Biochemist: What is that lysine on the target helix, with a nanobody aspartate on either side of it in the loop sequence?

Structural biologist: It is a charged landmark beside a hydrophobic patch on NrdR, a transcriptional repressor from the Patescibacteria group. Every structure and outcome here is a computer prediction, with nothing measured.

Biochemist: Here are the sequences, each numbered straight through, without antibody numbering.

Target: MNCPKCHYNNTKVYDTRTTQSGKVTRRRRQCLECKHRFTTVEEVKIFDLMVKKRNGQEVIFSEKKLEQGIRKAFNKRPVDNAKIAKLVQDVIEDVLQASKNPISSVKVGKLVLKNLEKVDKVAFICYSAMFSNFDSVDDFINLVRPKS

Starting nanobody: QVQLQESGGGLVQAGGSLRLSCAASGNISSIKVTGWYRQAPGKERELVASIYSGGGTDYADSVKGRFTISRDNAKNTVYLQMNSLKPEDTAVYYCAADTLALGYRQYRNDEFFDYWGQGTQVTVSS

The two are predicted to dock like this:
Amino acid sequence: MNCPKCHYNNTKVYDTRTTQSGKVTRRRRQCLECKHRFTTVEEVKIFDLMVKKRNGQEVIFSEKKLEQGIRKAFNKRPVDNAKIAKLVQDVIEDVLQASKNPISSVKVGKLVLKNLEKVDKVAFICYSAMFSNFDSVDDFINLVRPKS
Amino acid sequence: QVQLQESGGGLVQAGGSLRLSCAASGNISSIKVTGWYRQAPGKERELVASIYSGGGTDYADSVKGRFTISRDNAKNTVYLQMNSLKPEDTAVYYCAADTLALGYRQYRNDEFFDYWGQGTQVTVSS
Repeated sequence: MNCPKCHYNNTKVYDTRTTQSGKVTRRRRQCLECKHRFTTVEEVKIFDLMVKKRNGQEVIFSEKKLEQGIRKAFNKRPVDNAKIAKLVQDVIEDVLQASKNPISSVKVGKLVLKNLEKVDKVAFICYSAMFSNFDSVDDFINLVRPKS
Repeated sequence: QVQLQESGGGLVQAGGSLRLSCAASGNISSIKVTGWYRQAPGKERELVASIYSGGGTDYADSVKGRFTISRDNAKNTVYLQMNSLKPEDTAVYYCAADTLALGYRQYRNDEFFDYWGQGTQVTVSS
């Protein structure tokens, strides 16, 4: 790892911490030449994954946008951040296992819905309403009270 | 996880009737909606009819009054009764199922069904 200050090609690691359920590793490093200290972050990246929106546009898959959408489904109700983080990671695993590039936004939304149904029925209903662009009361009634 | 097998397709004269069957196996208790789609040569696949586990149904306008979707819970089978058949009804008919109970409009888009059968040919001669 090159030093970001002096570009010397040898640095040492003096502290390592793993966060976010083992998905992010933070390493504190020191340059062996100029003694500059800096932090590096190691995480798995979802390179080159595209989402095909309903209008045909392709956008880069964004974990942050996924998390924001999931959080909106809870509508400021109290929910544990660890529960949200696990839910986001479970959806990402399902997206990667789908092995499609581009993956349709419909498929991503369904994977979110399948995970929400197991965790929180109210969030599931809220996300379904946002996802489905409901046009009538009948659409909502069918979601809340399916004929099971 | 869920397997679907269609049967009952074939050749029939215009004005005739057929009954298609879609037998489900595997994790059948998870199924919340079952639908029939059809695809004619050179055309996009379209919803024909759908039925929710609770009994709610939806039909394409082109088949209303001629086709009836029904379910036999004891046999884990969904039926499509097709009456007054027309040459325009000639297509491959597919059974599809999903484990979420979304709105009727969503299930007119075939991307919302996760499980699909192999299809059965229906040919209506003039």

How do they meet?

Structural biologist: Through the binder's CDR3. Its Asp98 and Asp114 form salt bridges with that lysine, target Lys110, and its Leu100 and Phe112 cover nonpolar surface nearby.

Biochemist: The first step mutates the binder with Ser53Asp, Leu102Tyr and Arg105Met. What is the predicted effect on binding?

Structural biologist: Negative, with no reliable pose. In CDR3, Leu102 rests on target Leu113 and Arg105 pairs with target Asp135, a charge match methionine cannot make. Ser53, in CDR2, only grazes the target's tail. Any of these mutations could be responsible.

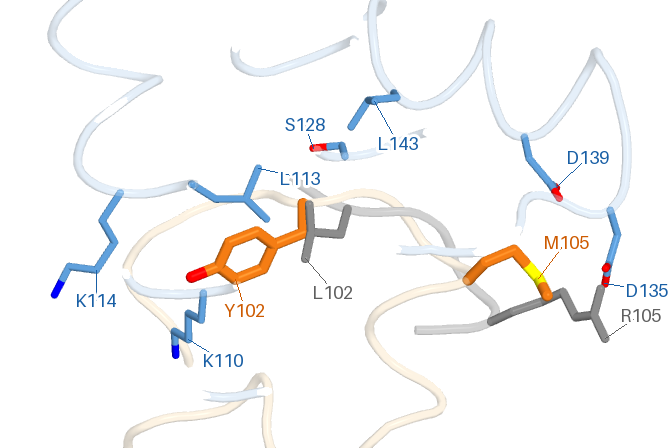
Leu102Tyr and Arg105Met near target Leu113 and Asp135, with old side chains gray, new ones orange and target residues blue. Here and below, any dashes link polar atoms that lie close in one sampled model; the text goes by what most predictions agree on, which may be fewer bonds.

Biochemist: With Gly103Ser and Phe112Leu, is predicted binding tighter or looser?

Structural biologist: Tighter, so both carry forward. Leucine keeps phenylalanine's contacts with target Val106 and Phe131 and its backbone hydrogen bond to Lys110, and also leans against that lysine. Ser103 brushes target Asn142. The binder's Lys32, in CDR1, gains a salt bridge to target Glu117, while Leu102 leaves target Leu113. Neither mutation can take sole credit.

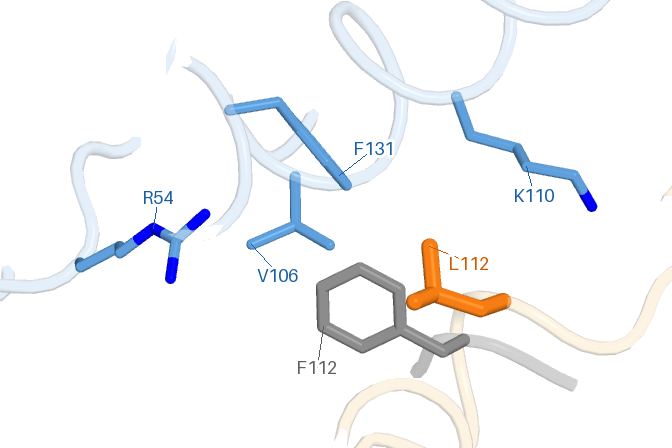
Phe112Leu beside target Val106, Lys110 and Phe131.

Biochemist: Do Leu100Gln, Ser103Leu and Glu111Leu weaken predicted binding?

Structural biologist: Yes, greatly, and no dependable pose emerges. Leu100 lies among target Leu113, Phe124 and the stems of Lys110 and Lys114, probably a poor home for a polar amide. Leucine at 111 also cannot keep glutamate's hydrogen bond to target Ser104.

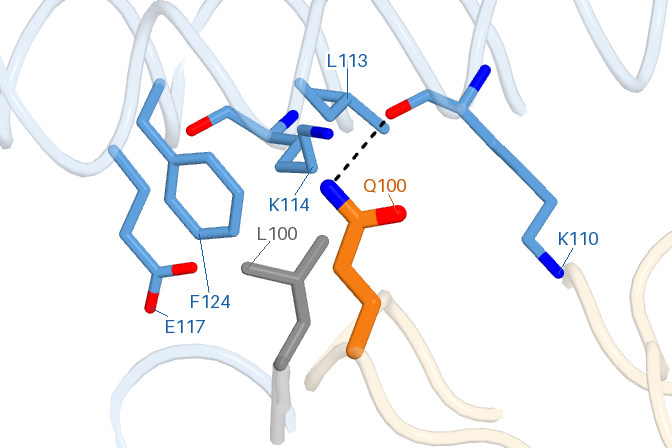
Leu100Gln among target Lys110, Leu113, Lys114 and Phe124.

Biochemist: How would you classify Gly54Val, Asp58Ser and Glu111Val for predicted affinity?

Structural biologist: Detrimental. Val111 still touches target Val106 but loses the bond to Ser104. In CDR2, Ser58 gives up the salt bridge to target Lys147, and Val54 hardly reaches the tail. The binder's Arg105 also parts from target Asp139. The lost polar pairings may explain the drop.

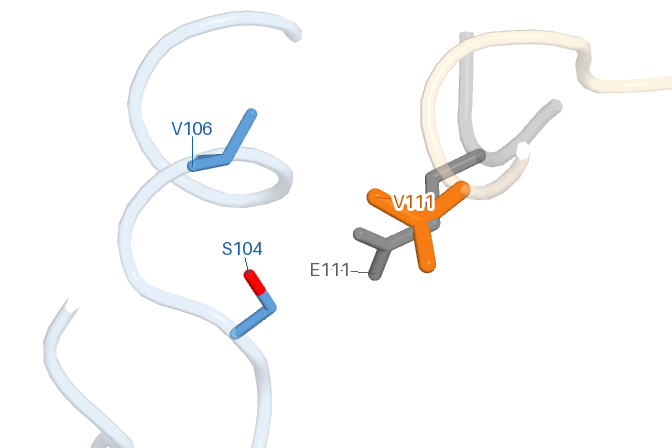
Glu111Val beside target Ser104 and Val106.

Biochemist: What do Asp98Glu, Asn109Val and Leu112Phe do to predicted binding?

Structural biologist: The effect is strongly negative, with no trustworthy pose. Glutamate lengthens the acid that pairs with target Lys110, Asn109 has only a glancing contact with target Val106, and phenylalanine restores the starting residue. These contacts don't identify a cause.

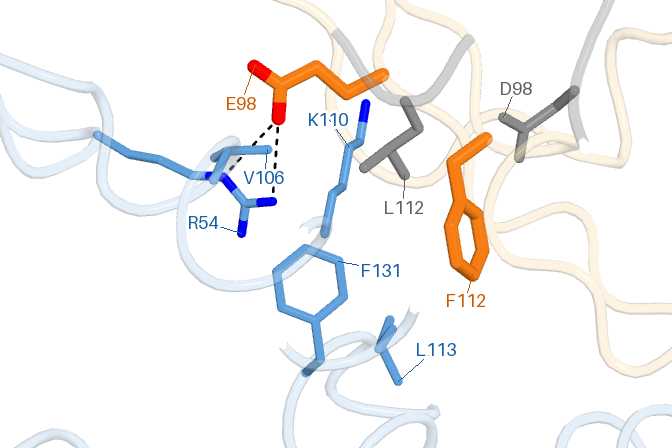
Leu112Phe and Asp98Glu around target Val106, Lys110 and Phe131.

Biochemist: Against the best design so far, is the Asp58Ala, Leu100Arg variant expected to be tighter or looser?

Structural biologist: Far looser, and its placement is uncertain. Alanine removes the acid facing target Lys147. Arginine brings positive charge to a nonpolar patch flanked by target Lys110 and Lys114, which plausibly repel it.

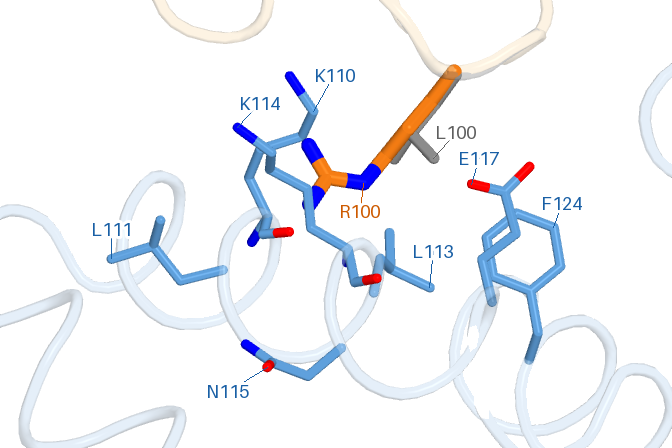
Leu100Arg, laid onto the earlier pose, near target Lys110, Leu113 and Lys114.

Biochemist: Would Gly54Asp, Arg105Trp and Asp114Asn make a weaker binder in the model?

Structural biologist: Yes, much weaker, without a convincing pose. Arg105 pairs with target Asp135 and Asp139, and the binder's Asp114 with target Lys107, Lys110 and Lys114. Neutralizing both probably undoes that charge matching, though the new acid near the tail may contribute.

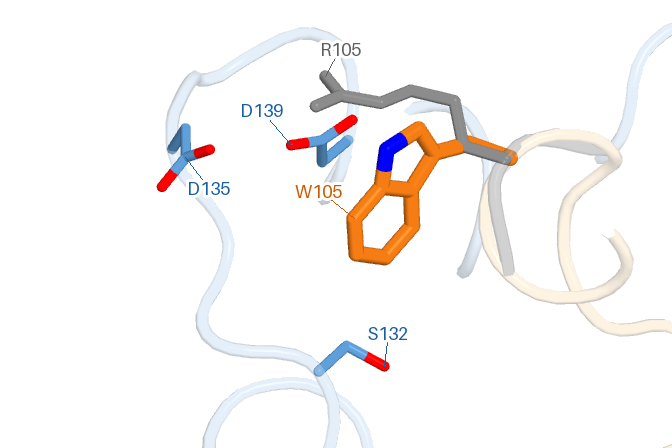
Arg105Trp, laid onto the earlier pose, by target Asp135 and Asp139.

Biochemist: Are Lys32Arg, Leu112Phe and Phe113Met predicted to be enhancing, neutral or detrimental?

Structural biologist: Enhancing, and all are kept. Arg32 preserves the salt bridge to target Glu117, Phe112 makes the same contacts as leucine, and Met113 just reaches target Lys110. The binder's Leu102 gains target Phe124, while its Gln106 loses a hydrogen bond to target Ser128. The gain has no obvious source, but position 112 appears to accept either hydrophobic residue.

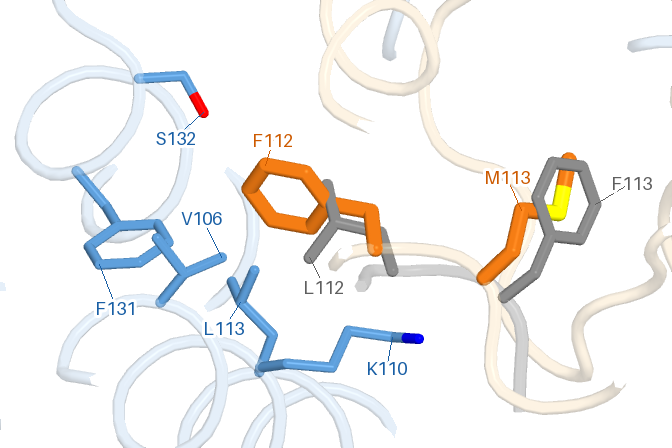
Leu112Phe and Phe113Met near target Val106, Lys110 and Phe131.

Biochemist: What is the computed effect of Leu100Ile and Phe112Ser?

Structural biologist: Strongly negative. Ser112 retains the backbone hydrogen bond but no longer covers target Val106, Lys110 and Phe131. Ile100 keeps most of leucine's neighbors, losing target Glu117. Other CDR3 contacts go too, including the salt bridge to target Lys114. I suspect the lost hydrophobic bulk at 112, although it isn't tested alone.

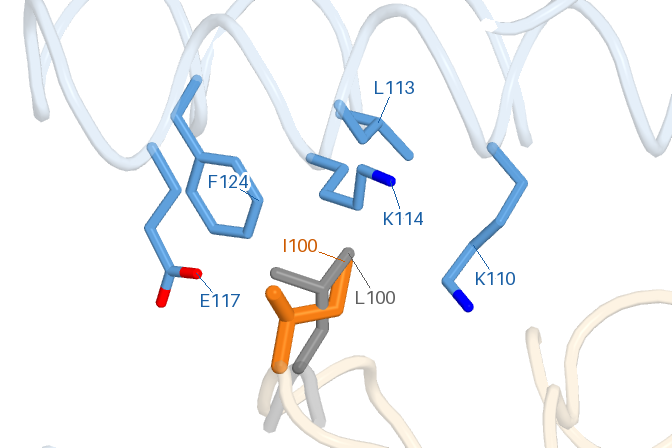
Leu100Ile against target Lys110, Leu113 and Lys114, with Glu117 nearby.

Biochemist: Is predicted binding tighter or looser with Gly54Leu, Arg105Lys and Phe112Arg?

Structural biologist: Much looser, with no settled pose. Arg112 would put a charge on the hydrophobic patch beside target Lys110. Leucine might disturb Gly54's backbone hydrogen bond to target Lys147, and lysine may span target Asp135 and Asp139 less well than arginine.

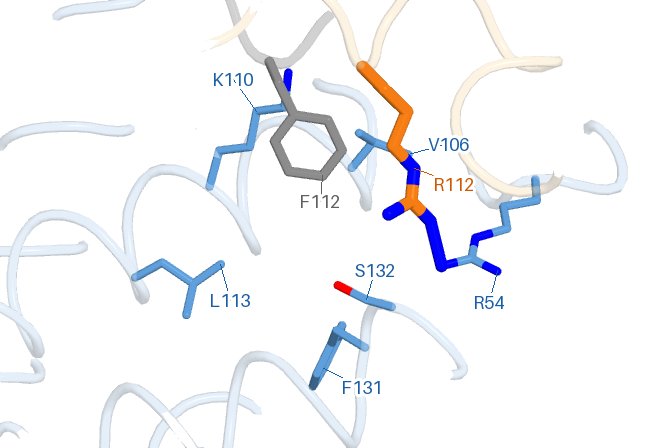
Phe112Arg near target Val106, Lys110 and Phe131.

Biochemist: Do Tyr104Arg and Gln106Ala weaken binding in the prediction?

Structural biologist: No, they strengthen it greatly, and both stay. Tyr104 has no lasting contact, whereas arginine forms a salt bridge with target Asp138 and bonds through its backbone to Asp139. Ala106 gives up glutamine's hydrogen bond to target Ser132 and its contact with Phe134. The pose shifts, bringing the binder's Arg32, Tyr52 and Ser53 against target Leu143, Asn142 and Lys147, respectively, while some CDR3 packing is lost. The new charge pair and the room left by alanine could both help.

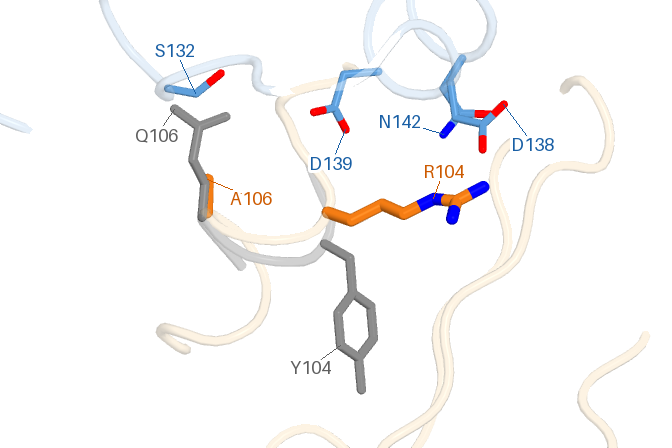
Gln106Ala and Tyr104Arg near target Ser132, Asp138 and Asp139, with the old binder laid onto the new pose.

Biochemist: How do you classify Arg32Met and Ser103Ile for modelled affinity?

Structural biologist: Severely detrimental. Methionine loses Arg32's hydrogen bond to the backbone of target Leu143. Ser103, by now hydrogen bonded to target Ser132, becomes an isoleucine that touches the area without those bonds. The pose moves and CDR2 contacts fall away, so added hydrophobic contact seems a poor exchange here.

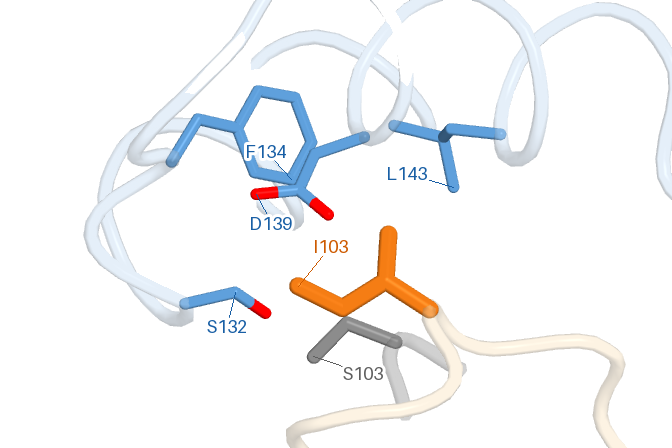
Ser103Ile by target Ser132, Phe134 and Leu143, with the old binder laid onto the new pose.

Biochemist: And the predicted effect of Leu102Tyr with Glu111Gln?

Structural biologist: Very negative, leaving no credible pose. Leu102 now sits against target Phe131 and Ser132, where tyrosine may be too large. Glutamine could in principle still bond to target Ser104, but lacks the charge. Their effects can't be separated.

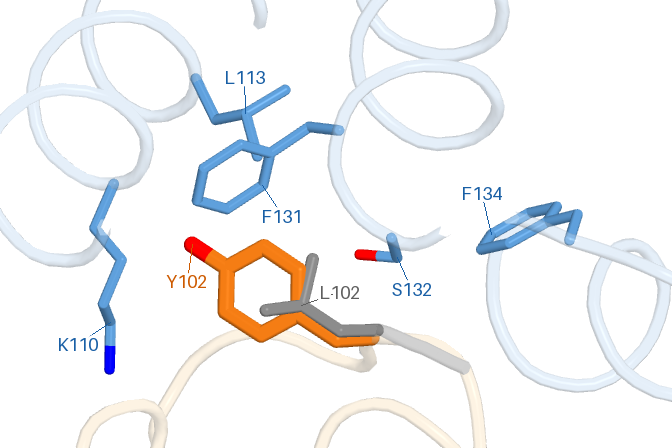
Leu102Tyr beside target Phe131 and Ser132.

Biochemist: Should Gly54Asp with Asp98His bind more tightly or more loosely?

Structural biologist: Far more loosely, by prediction, and the pose is unresolved. Histidine removes an acid from target Lys110. Gly54 skims target Arg145, Pro146 and Ser148, where a side chain might crowd the tail.

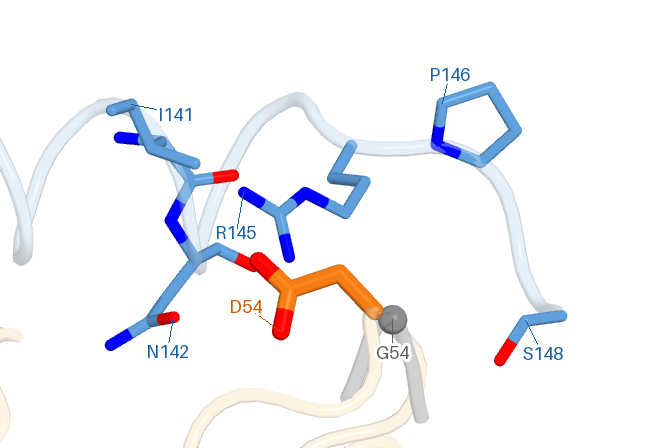
Gly54Asp, laid onto the earlier pose, near target Arg145, Pro146 and Ser148.

Biochemist: Are Ser29Gly, Ile31Arg and Asp98Glu expected to weaken binding?

Structural biologist: Yes, substantially. Glu98 keeps the salt bridge to target Lys110. In CDR1, Gly29 loses a faint touch on target Lys147, and position 31 makes no lasting contact either way. Those changes explain little, but the binder's Arg32 and Ser53 lose backbone partners at target Leu143 and Ser148, suggesting an indirect disturbance.

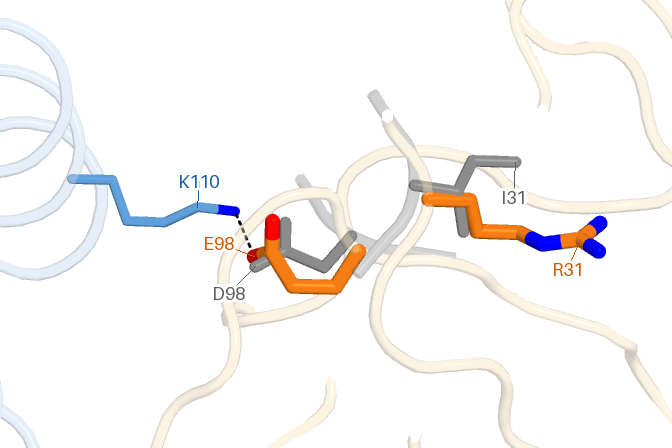
Asp98Glu and Ile31Arg, shown with target Lys110.

Biochemist: For predicted affinity, are Leu100Phe and Phe112Tyr enhancing, neutral or detrimental?

Structural biologist: About neutral, so they aren't adopted. Phe100 covers the same patch as leucine, and Tyr112 keeps phenylalanine's contacts while adding a hydrogen bond to target Arg54. The binder's Glu111 loses its bond to target Ser104, and its Asp114 the bridge to target Lys114. Gains and losses may cancel.

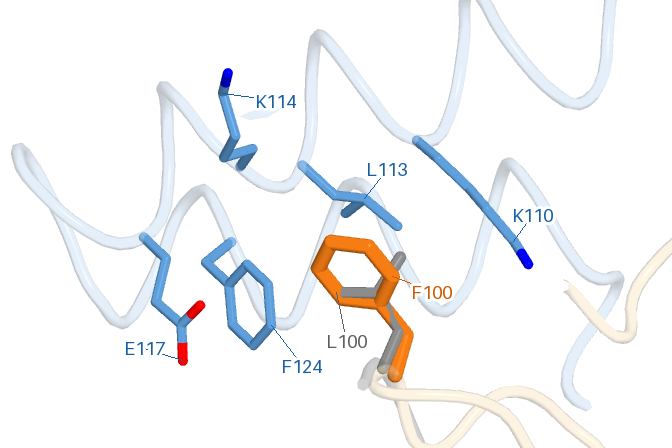
Leu100Phe among target Lys110, Leu113, Lys114 and Phe124.

Biochemist: Which design is best overall?

Structural biologist: The one carrying Lys32Arg, Gly103Ser, Tyr104Arg, Gln106Ala and Phe113Met. It is predicted to bind far better than the start, with a confidently modelled interface.

Final nanobody: QVQLQESGGGLVQAGGSLRLSCAASGNISSIRVTGWYRQAPGKERELVASIYSGGGTDYADSVKGRFTISRDNAKNTVYLQMNSLKPEDTAVYYCAADTLALSRRAYRNDEFMDYWGQGTQVTVSS

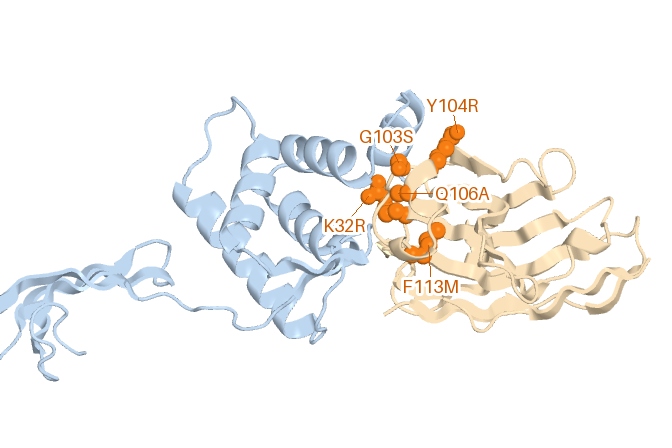
The final complex, with the target pale blue, the binder pale orange and side chains that differ from the start as orange spheres.

Biochemist: So what does this target want from a binder?

Structural biologist: The predictions favor a hydrophobic center with matched charges on either side. Binder positions 100 and 112 suit leucine or an aromatic residue, over target Leu113 and Phe124 and over Val106 and Phe131, respectively, with leucine at 102 alongside. Aspartates at 98 and 114 meet the target's lysines, and arginines at 104 and 105 meet its Asp138 and Asp135. Ser103, Glu111 and Arg32 supply hydrogen bonds, while a small residue at 106 and glycine at 54 may leave room for a close fit.

The predictions argue against small polar or positively charged residues at 112, polar or charged ones at 100, tyrosine at 102, and removing those charge pairs or hydrogen bonds. Since the mutations come in groups, each single-position preference remains an inference.